The target is a KH domain-containing protein.

Target sequence: MQQTTDQIRNFLQFIALQFIKYPDEAQLKVAEVSDNHIRFRLVLNQNDVAILIGRNGFTASAIRNILKAAAVRDGIQATLQIVSHEEERQRMAAIEAGEIIEELPTDEDIAEQDDENLEEA

Starting binder sequence: MSREALREKLRDINRKALPPEVAEDPEVIEFFVDLHEGGLDLKEDPSAELTTRVLSRIIAASPNLSEEDKREAIARLRREGEEEAARQ

The two are predicted to dock like this:
């Protein structure tokens, strides 16, 4: 698991740097959600969120499919969320207030989130 | 920022991360210029074929994947690109 996590982390850093304009604002958060599920959350400048997701979410979908392929080989689920700093602050504040519980997003949840982020760009 | 200024900035960013043969390729540079401008105009996308080709070059240049992982990732990307192109 740790070697696969490191491989995916390094790949995400590599590919994100090709797309984003503000690398100094980029943060990659990694969490083991369960024994075989790793969540990656890439927190970016709002403009970079739209760029990395791409129109119709194609760029983000391509990146996620690469992560899924690498993780499935080792029996691991890997999820990737791409969010702005504002969205991350709002999510953390809501968790602290007890208004939401951090849960594993489904692929549909992530696609909806990407669509919302593109509209705000 | 003007398109020429954006091109220069993106060229500099690409040089830090990619081999010169990829980073200075006009097709790669124009892909990223179009993507950044397209983020301001959501009605225009690079074609799925061009997106697939540029992403494949970037994946192949990755220092972080084994050759087997690169090969599988590029094959998967090509399949998705074909499906997306069929929808366009």
């Amino acid at each position: 698991m740790q070697q696969t996590t490191d491989q995916i982390r390094n790949f995400l850093q590599f590919i994100a740097l090709q797309f984003i304009k503000y690398p100094d604002e980029a943060q990659l958060k990694v969490a083991e959600v369960s024994d075989n599920h790793i969540r990656f959350r890439l927190v970016l400048n709002q403009n970079d969120v739209a760029i990395l997701i791409g129109r119709n979410g194609f760029t983000a979908s391509a990146i996620r499919n690469i992560l899924k392929a690498a993780a499935v080989r080792d029996g691991i689920q890997a999820t990737l969320q791409i969010v702005s700093h504002e969205e991350e602050r709002q999510r953390m504040a809501a968790i602290e207030a007890g208004e939401i519980i951090e849960e594993l997003p489904t692929d549909e949840d992530i696609a909806e989130q990407d669509d919302e982020n593109l509209e705000e760009a | 920022m003007s398109r020429e200024a954006l091109r220069e900035k993106l060229r500099d960013i690409n040089r830090k991360a990619l081999p010169p043969e990829v980073a200075e390729d006009p097709e790669v540079i124009e892909f990223f210029v179009d993507l950044h401008e397209g983020g301001l105009d959501l009605k225009e996308d690079p074609s799925a074929e061009l997106t697939t080709r540029v992403l494949s070059r970037i994946i192949a240049a990755s220092p972080n994947l084994s050759e087997e992982d690169k090969r599988e990732a590029i094959a998967r990307l090509r399949r998705e690109g074909e499906e997306e192109a069929a929808r366009q």

All structures and outcomes below are computed predictions, plausible but untested by experiment.

Problem: Binder N64 sits in a loop, and its contacts are unknown because the starting design has no reliable placement on the target. Would ordering N64F give me a better predicted binder than I have now?

Solution: No, an equivalent one is predicted. The placement stays uncertain, and the starting design is retained.

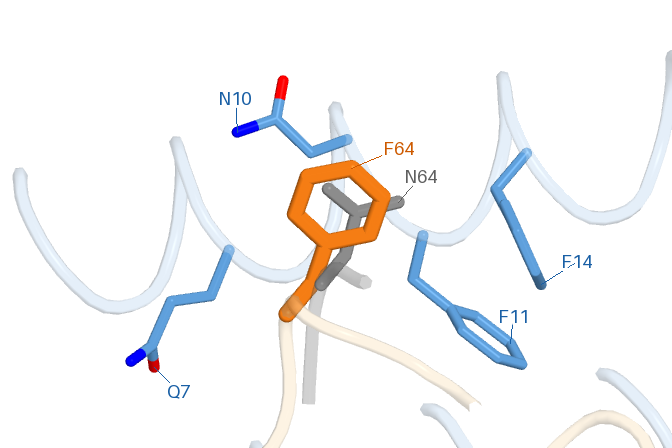
N64F near target Q7, N10, F11 and F14, with the old side chain gray, the new one orange and target residues blue. Here and below, any dashes link polar atoms that lie close in one sampled model; the text goes by what most predictions agree on, which may be fewer bonds.

Problem: Binder K9 (helix 1), L18 (a loop) and E80 (helix 5) also lack dependable contacts. Does K9Q+L18F+E80K leave predicted binding unchanged?

Solution: No, predicted binding goes down. With no trustworthy complex, the cause cannot be traced.

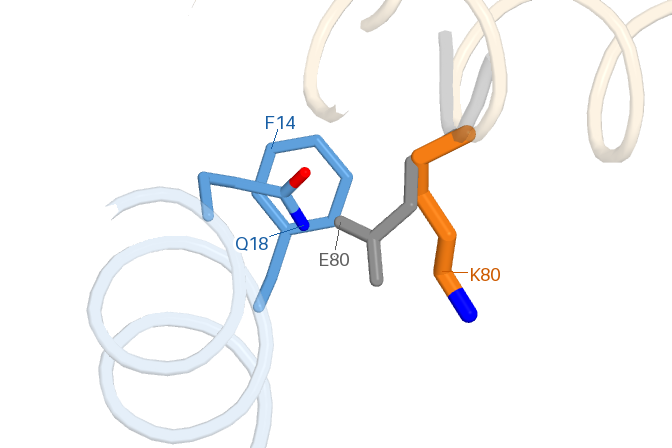
E80K near target F14 and Q18, with the old binder overlaid on the new pose.

Problem: Binder D34 (helix 3), N64 and A73 (helix 5) have no established partners. For the D34R+N64Y+A73L variant, indicate the direction of any predicted change in binding.

Solution: Downward: modelled binding deteriorates. The docking remains unsettled, and no single replacement can be blamed.

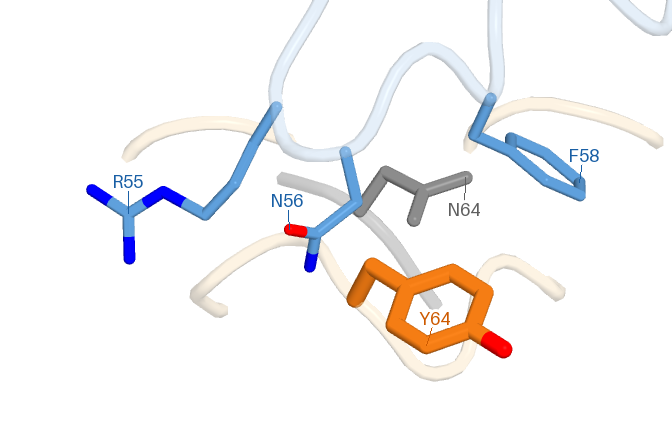
N64Y near target R55, N56 and F58, with the old binder overlaid on the new pose.

Problem: Binder N14 lies in helix 1, its contacts unresolved. After N14R, how well is this binder expected to bind?

Solution: Probably better than before, and N14R is carried forward. The binder now has a credible placement, with R14 just grazing target Q18. Arginine's longer reach may help, although so faint a contact hardly explains the gain.

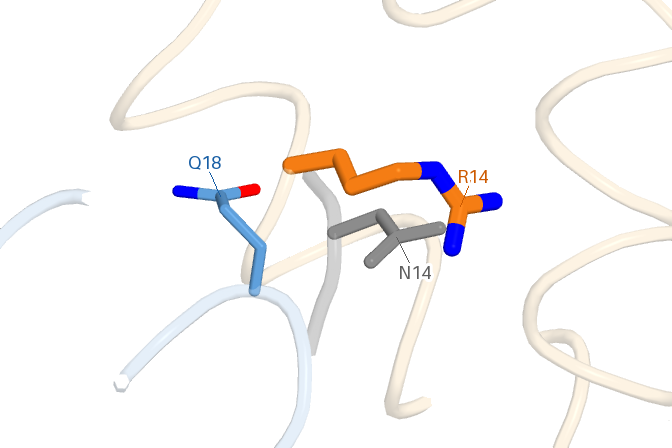
N14R beside target Q18.

Problem: Binder F31 (helix 3) rests against target F19, binder L40 (a loop) against target N47, and binder I59 (helix 4) against target I66. Say whether F31I+L40Y+I59Y raises predicted binding.

Solution: It doesn't; it lowers predicted binding, and the placement becomes uncertain again. Losing an aromatic ring or accommodating bulky tyrosines could be responsible.

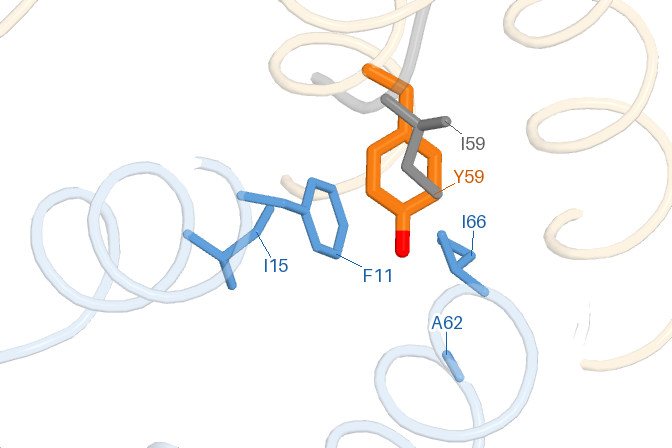
I59Y among target F11, I15, A62 and I66.

Problem: Binder loop residue S62 lies against target F11 and F14. Could S62N cost the binder some of its grip?

Solution: Yes, the modelled grip loosens, and no reliable complex remains. A larger polar amide may fit poorly beside these aromatic rings.

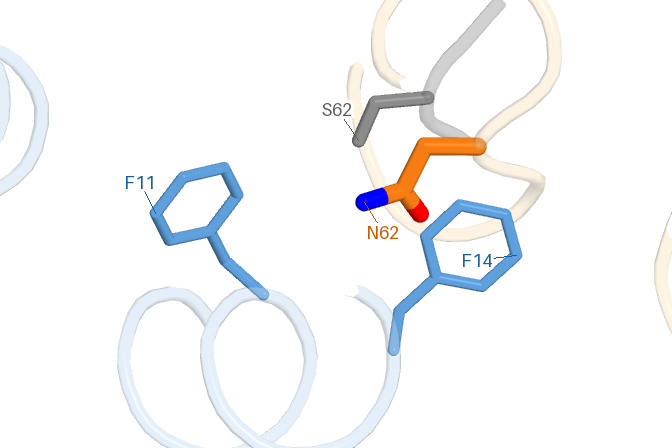
S62N beside target F11 and F14.

Problem: Binder A48, in helix 4, only brushes target F58. Would ordering A48L give me a better predicted binder than I have now?

Solution: Yes, a better binder is predicted, and A48L is kept. Leucine settles against target F58, probably covering nonpolar surface that alanine scarcely reaches. Binder I58 also meets target Q18, while binder D45 loses a hydrogen bond to the backbone of target R55.

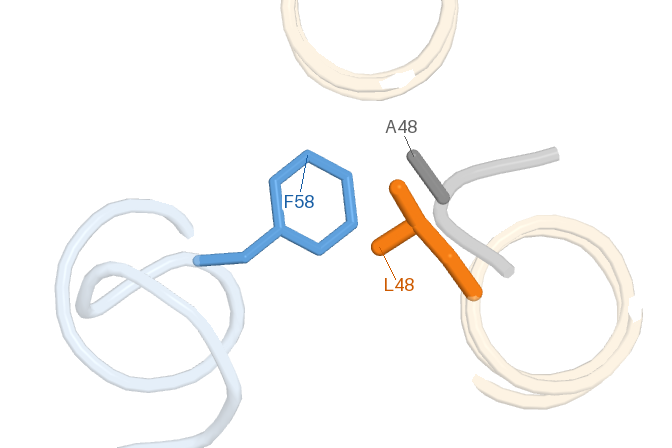
A48L beside target F58.

Problem: In the best design so far, N14R+A48L, binder N64 touches target N10 and F11. Does N64F leave predicted binding unchanged?

Solution: No, predicted binding goes up, and N64F is kept. The ring retains both neighbours and adds target F14, while binder R14 and H36 gain hydrogen bonds to target Q18. This replacement makes no clear difference in the starting design, suggesting that the aromatic contact pays only once the binder is seated.

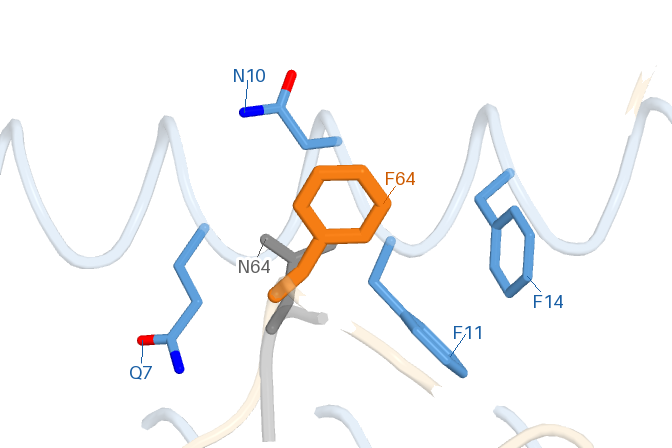
N64F among target Q7, N10, F11 and F14.

Problem: Binder H36 (helix 3) hydrogen-bonds to the backbone of target Q18 and touches target K21. Binder D45 (helix 4) and R76 (helix 5) meet target R55 and N65, respectively. For H36Y+D45S+R76S, indicate the direction of any predicted change in binding.

Solution: Downward: computed binding deteriorates. The tyrosine bonds instead to the target backbone at F19 and I20, while the short serines give up most of their predecessors' contact. Any of these changes could contribute.

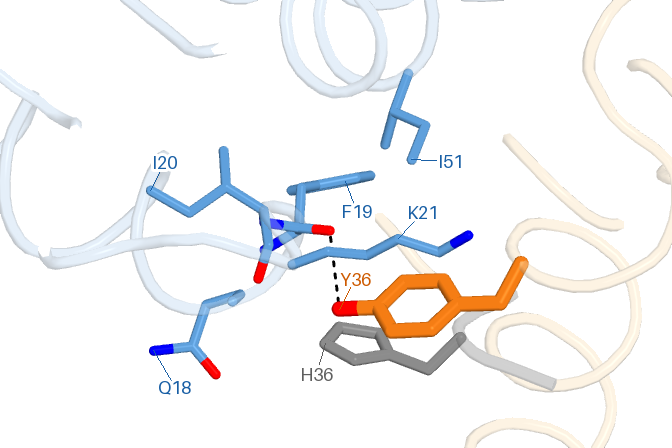
H36Y near target Q18, F19, I20 and K21.

Problem: Binder H36 still meets target K21 and the backbone of target Q18. After H36R alone, how well is this binder expected to bind?

Solution: Probably far less well than before. Arginine bonds to the target backbone at Q18, F19 and I20, but binder R14 loses target Q18. The longer side chain may disturb its surroundings enough to outweigh the added bonds.

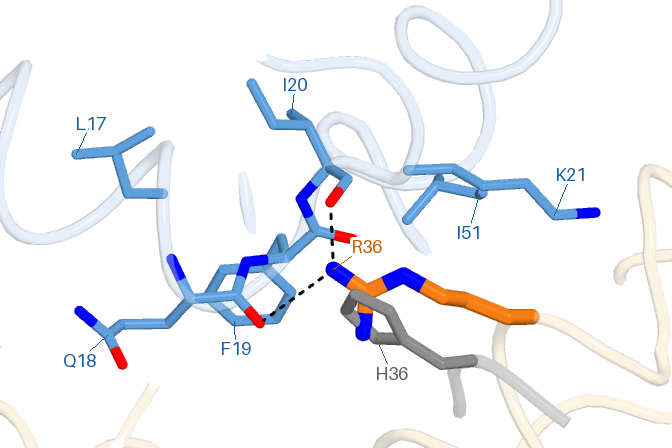
H36R near target Q18, F19, I20 and K21.

Problem: Binder A73 skims target I66, while binder D34 and A85 (helix 5) make no lasting contact. Say whether D34R+A73L+A85L raises predicted binding.

Solution: It does in the model, and all three are carried forward. Binder L73 nestles against target N65, I66 and A69, binder L85 grazes target R55, and binder R34 has no steady partner. The added packing at position 73 is a plausible cause, but no variant isolates it.

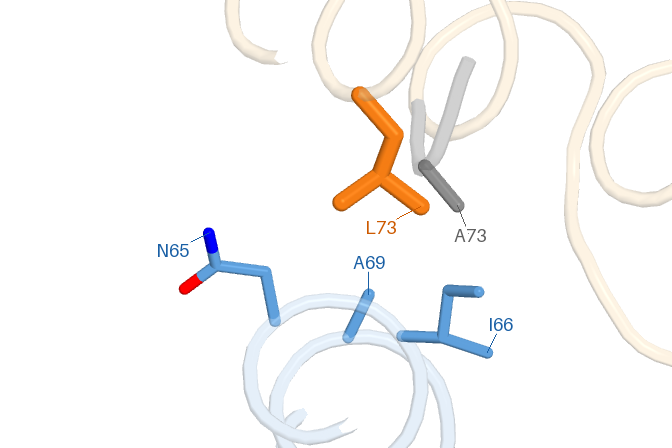
A73L beside target N65, I66 and A69.

Problem: Binder R14 lies against target F14 and Q18, hydrogen-bonding to the latter. Could R14Y cost the binder some of its grip?

Solution: Yes, the predicted grip loosens greatly. Tyrosine keeps target F14 but loses Q18, and binder F31 and F32 come away from target F19. A rigid ring apparently cannot match arginine's combination of flexible stem and bonding tip.

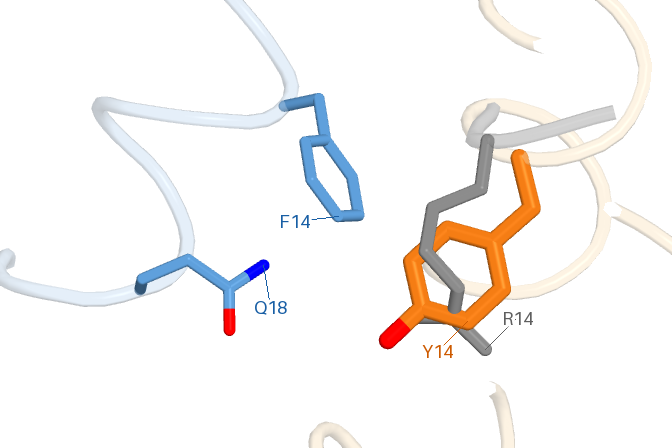
R14Y near target F14 and Q18, with the old binder overlaid on the new pose.

Problem: Binder H36 now hydrogen-bonds to the target backbone at Q18 and I20. Would ordering H36V give me a better predicted binder than I have now?

Solution: No, a far worse one is predicted. Valine's side chain cannot hydrogen-bond and finds no stable contact, and binder R14 loses its bond to target Q18. Taken with the tyrosine and arginine variants, this suggests that both histidine's size and its polarity matter.

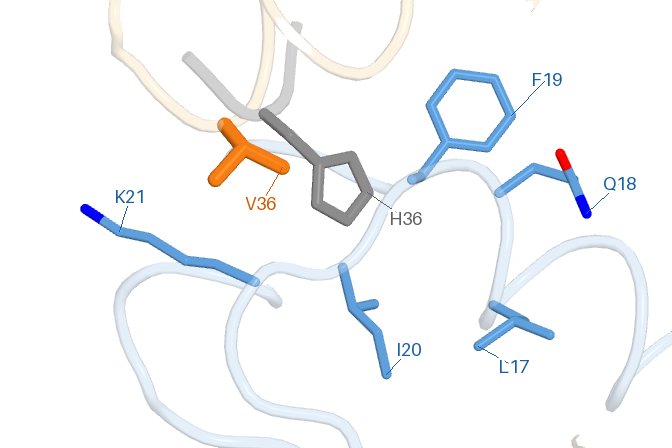
H36V near target Q18, F19, I20 and K21.

Problem: Binder D12, in helix 1, makes no persistent target contact. Does D12E leave predicted binding unchanged?

Solution: No, predicted binding goes up greatly, and D12E is kept. Glutamate has no steady partner either, although binder L55 and I58 gain contacts with target T59 and I15, respectively. Direct contacts do not explain the gain; glutamate's greater preference for helices may contribute.

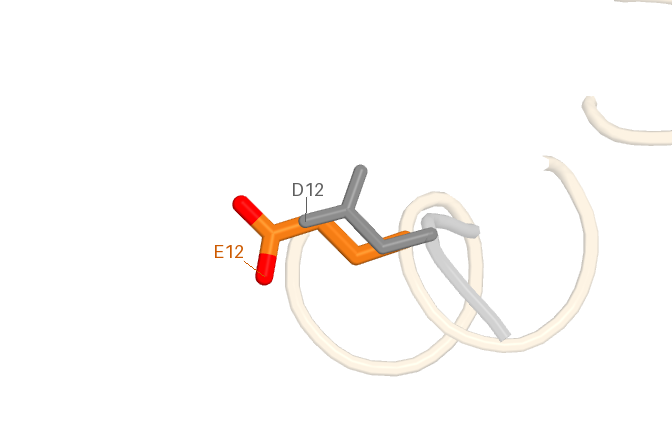
D12E, with no target residue close enough to show.

Problem: Binder L35, in helix 3, sits against target F19 and I51. For L35Q, indicate the direction of any predicted change in binding.

Solution: Downward: modelled binding deteriorates sharply. Glutamine keeps only target I51, and the binder shifts position. Its polar amide is probably ill suited to this hydrophobic patch.

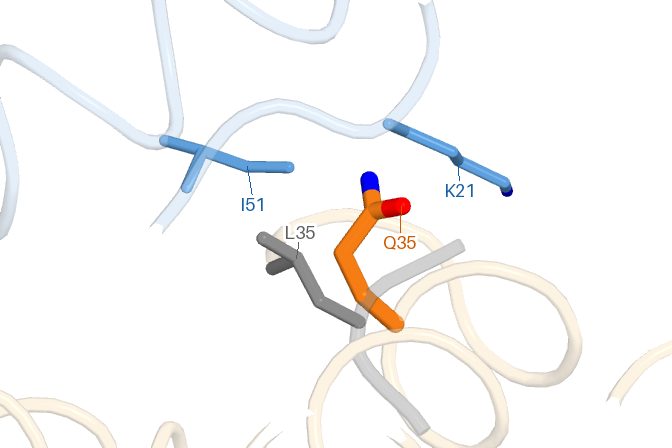
L35Q near target K21 and I51, with the old binder overlaid on the new pose.

Problem: Binder F64 now contacts target F11, I66 and A70. After F64Q, how well is this binder expected to bind?

Solution: Probably far less well than before. Glutamine reaches only target F11, and binder T51 and T52 lose target F58. Like the original asparagine, it seems to lack the broad nonpolar face this patch favors.

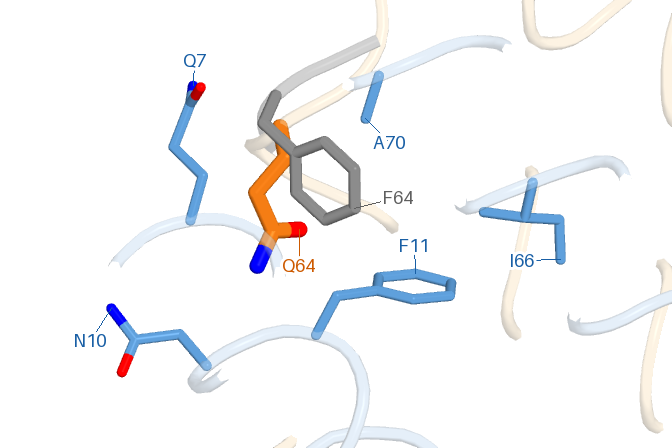
F64Q near target F11, I66 and A70.

Problem: Binder L35 touches target F19 and I51 in the best design so far. Say whether L35W raises predicted binding.

Solution: It doesn't; predicted binding falls. Tryptophan keeps both partners, adds target K21 and hydrogen-bonds to the backbone of target F19. However, binder L42 loses target I51, and binder T51 and T52 lose target F58, suggesting that the extra bulk displaces other packing.

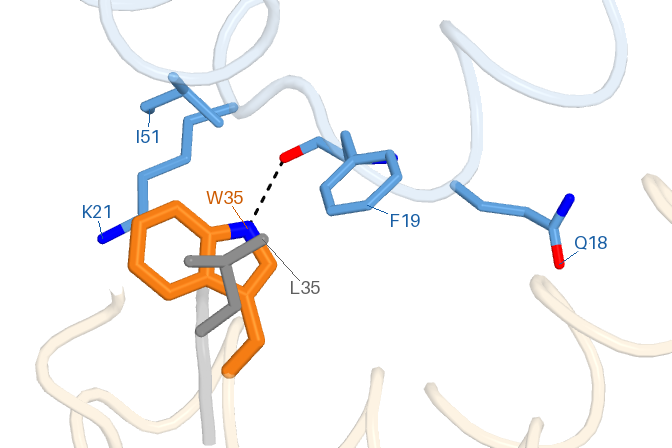
L35W among target Q18, F19, K21 and I51.

Problem: Binder F32, in helix 3, presses against target Q18 and F19. Could F32L cost the binder some of its grip?

Solution: Yes, the computed grip loosens substantially. Leucine touches the same residues, so its partners alone do not explain the drop. The smaller side chain may alter the seating, since binder R14, T52 and L55 lose target F14, F58 and T59, respectively.

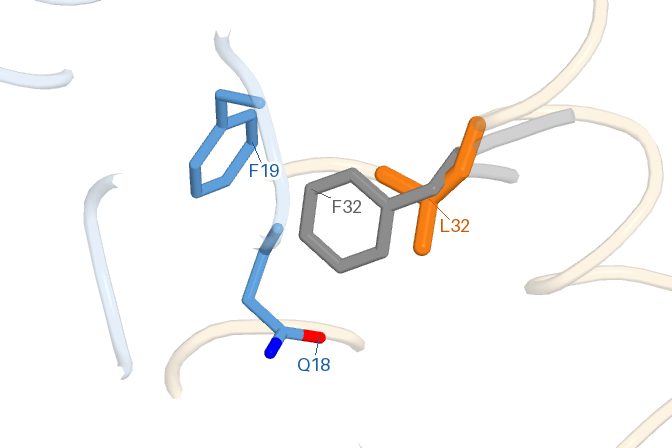
F32L beside target Q18 and F19.

Problem: In the binder's loops, L18 touches target F14, and the K43 backbone hydrogen-bonds to target R55. Binder L55 (helix 4) meets target F19 and T59. Would ordering L18D+K43W+L55Y give me a better predicted binder than I have now?

Solution: No, a far worse binder is predicted, with no dependable placement. A charge beside target F14 or crowding near target F19 might be responsible, but the three effects cannot be separated.

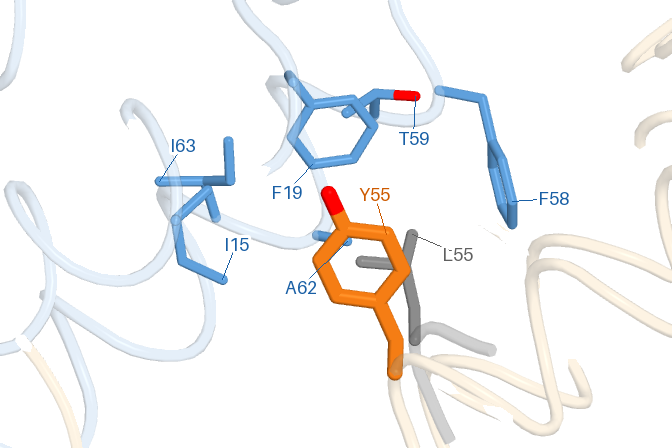
L55Y among target I15, F19, F58 and T59.

The best design overall carries D12E+N14R+D34R+A48L+N64F+A73L+A85L. It is predicted to bind far better than the start, with a confidently modelled interface.

Final binder sequence: MSREALREKLREIRRKALPPEVAEDPEVIEFFVRLHEGGLDLKEDPSLELTTRVLSRIIAASPFLSEEDKRELIARLRREGEEELARQ

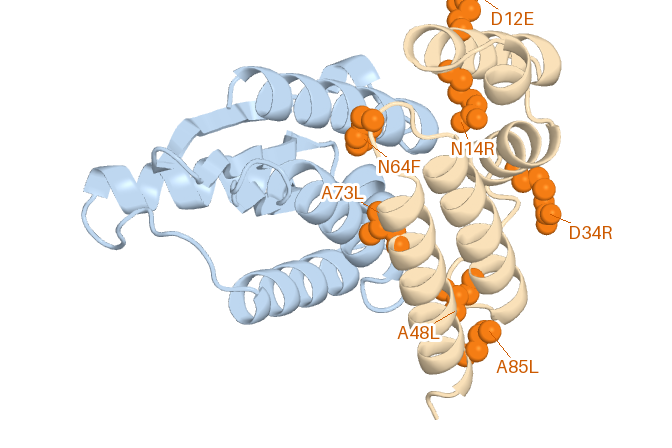
The final complex, with the target pale blue, the binder pale orange and side chains that differ from the start as orange spheres.

The predictions favor a binder that covers this target's hydrophobic helical surface with well-sized nonpolar side chains. Binder F31, F32, L35 and L55 surround target F19, with phenylalanine preferred over leucine at position 32, and leucine over glutamine or tryptophan at 35. Binder L48 reaches target F58, while binder F64 covers target F11, I66 and A70. Binder L73 also meets target I66, although its individual contribution is untested.

Among polar contacts, the predictions favor binder R14 bonding to target Q18 and binder H36 bonding to that residue's backbone. The final model also has salt bridges from binder D45 and E84 to target R55, and from binder D69 to target R73, none tested alone. Glutamate is favored over aspartate at binder position 12 despite lacking a steady contact.

The predictions argue against polar amides at binder positions 35, 62 and 64, extra bulk at 35, and the tested alternatives to binder R14 and H36. A replacement that adds local contacts can still lower predicted binding, so each must be judged across the whole interface.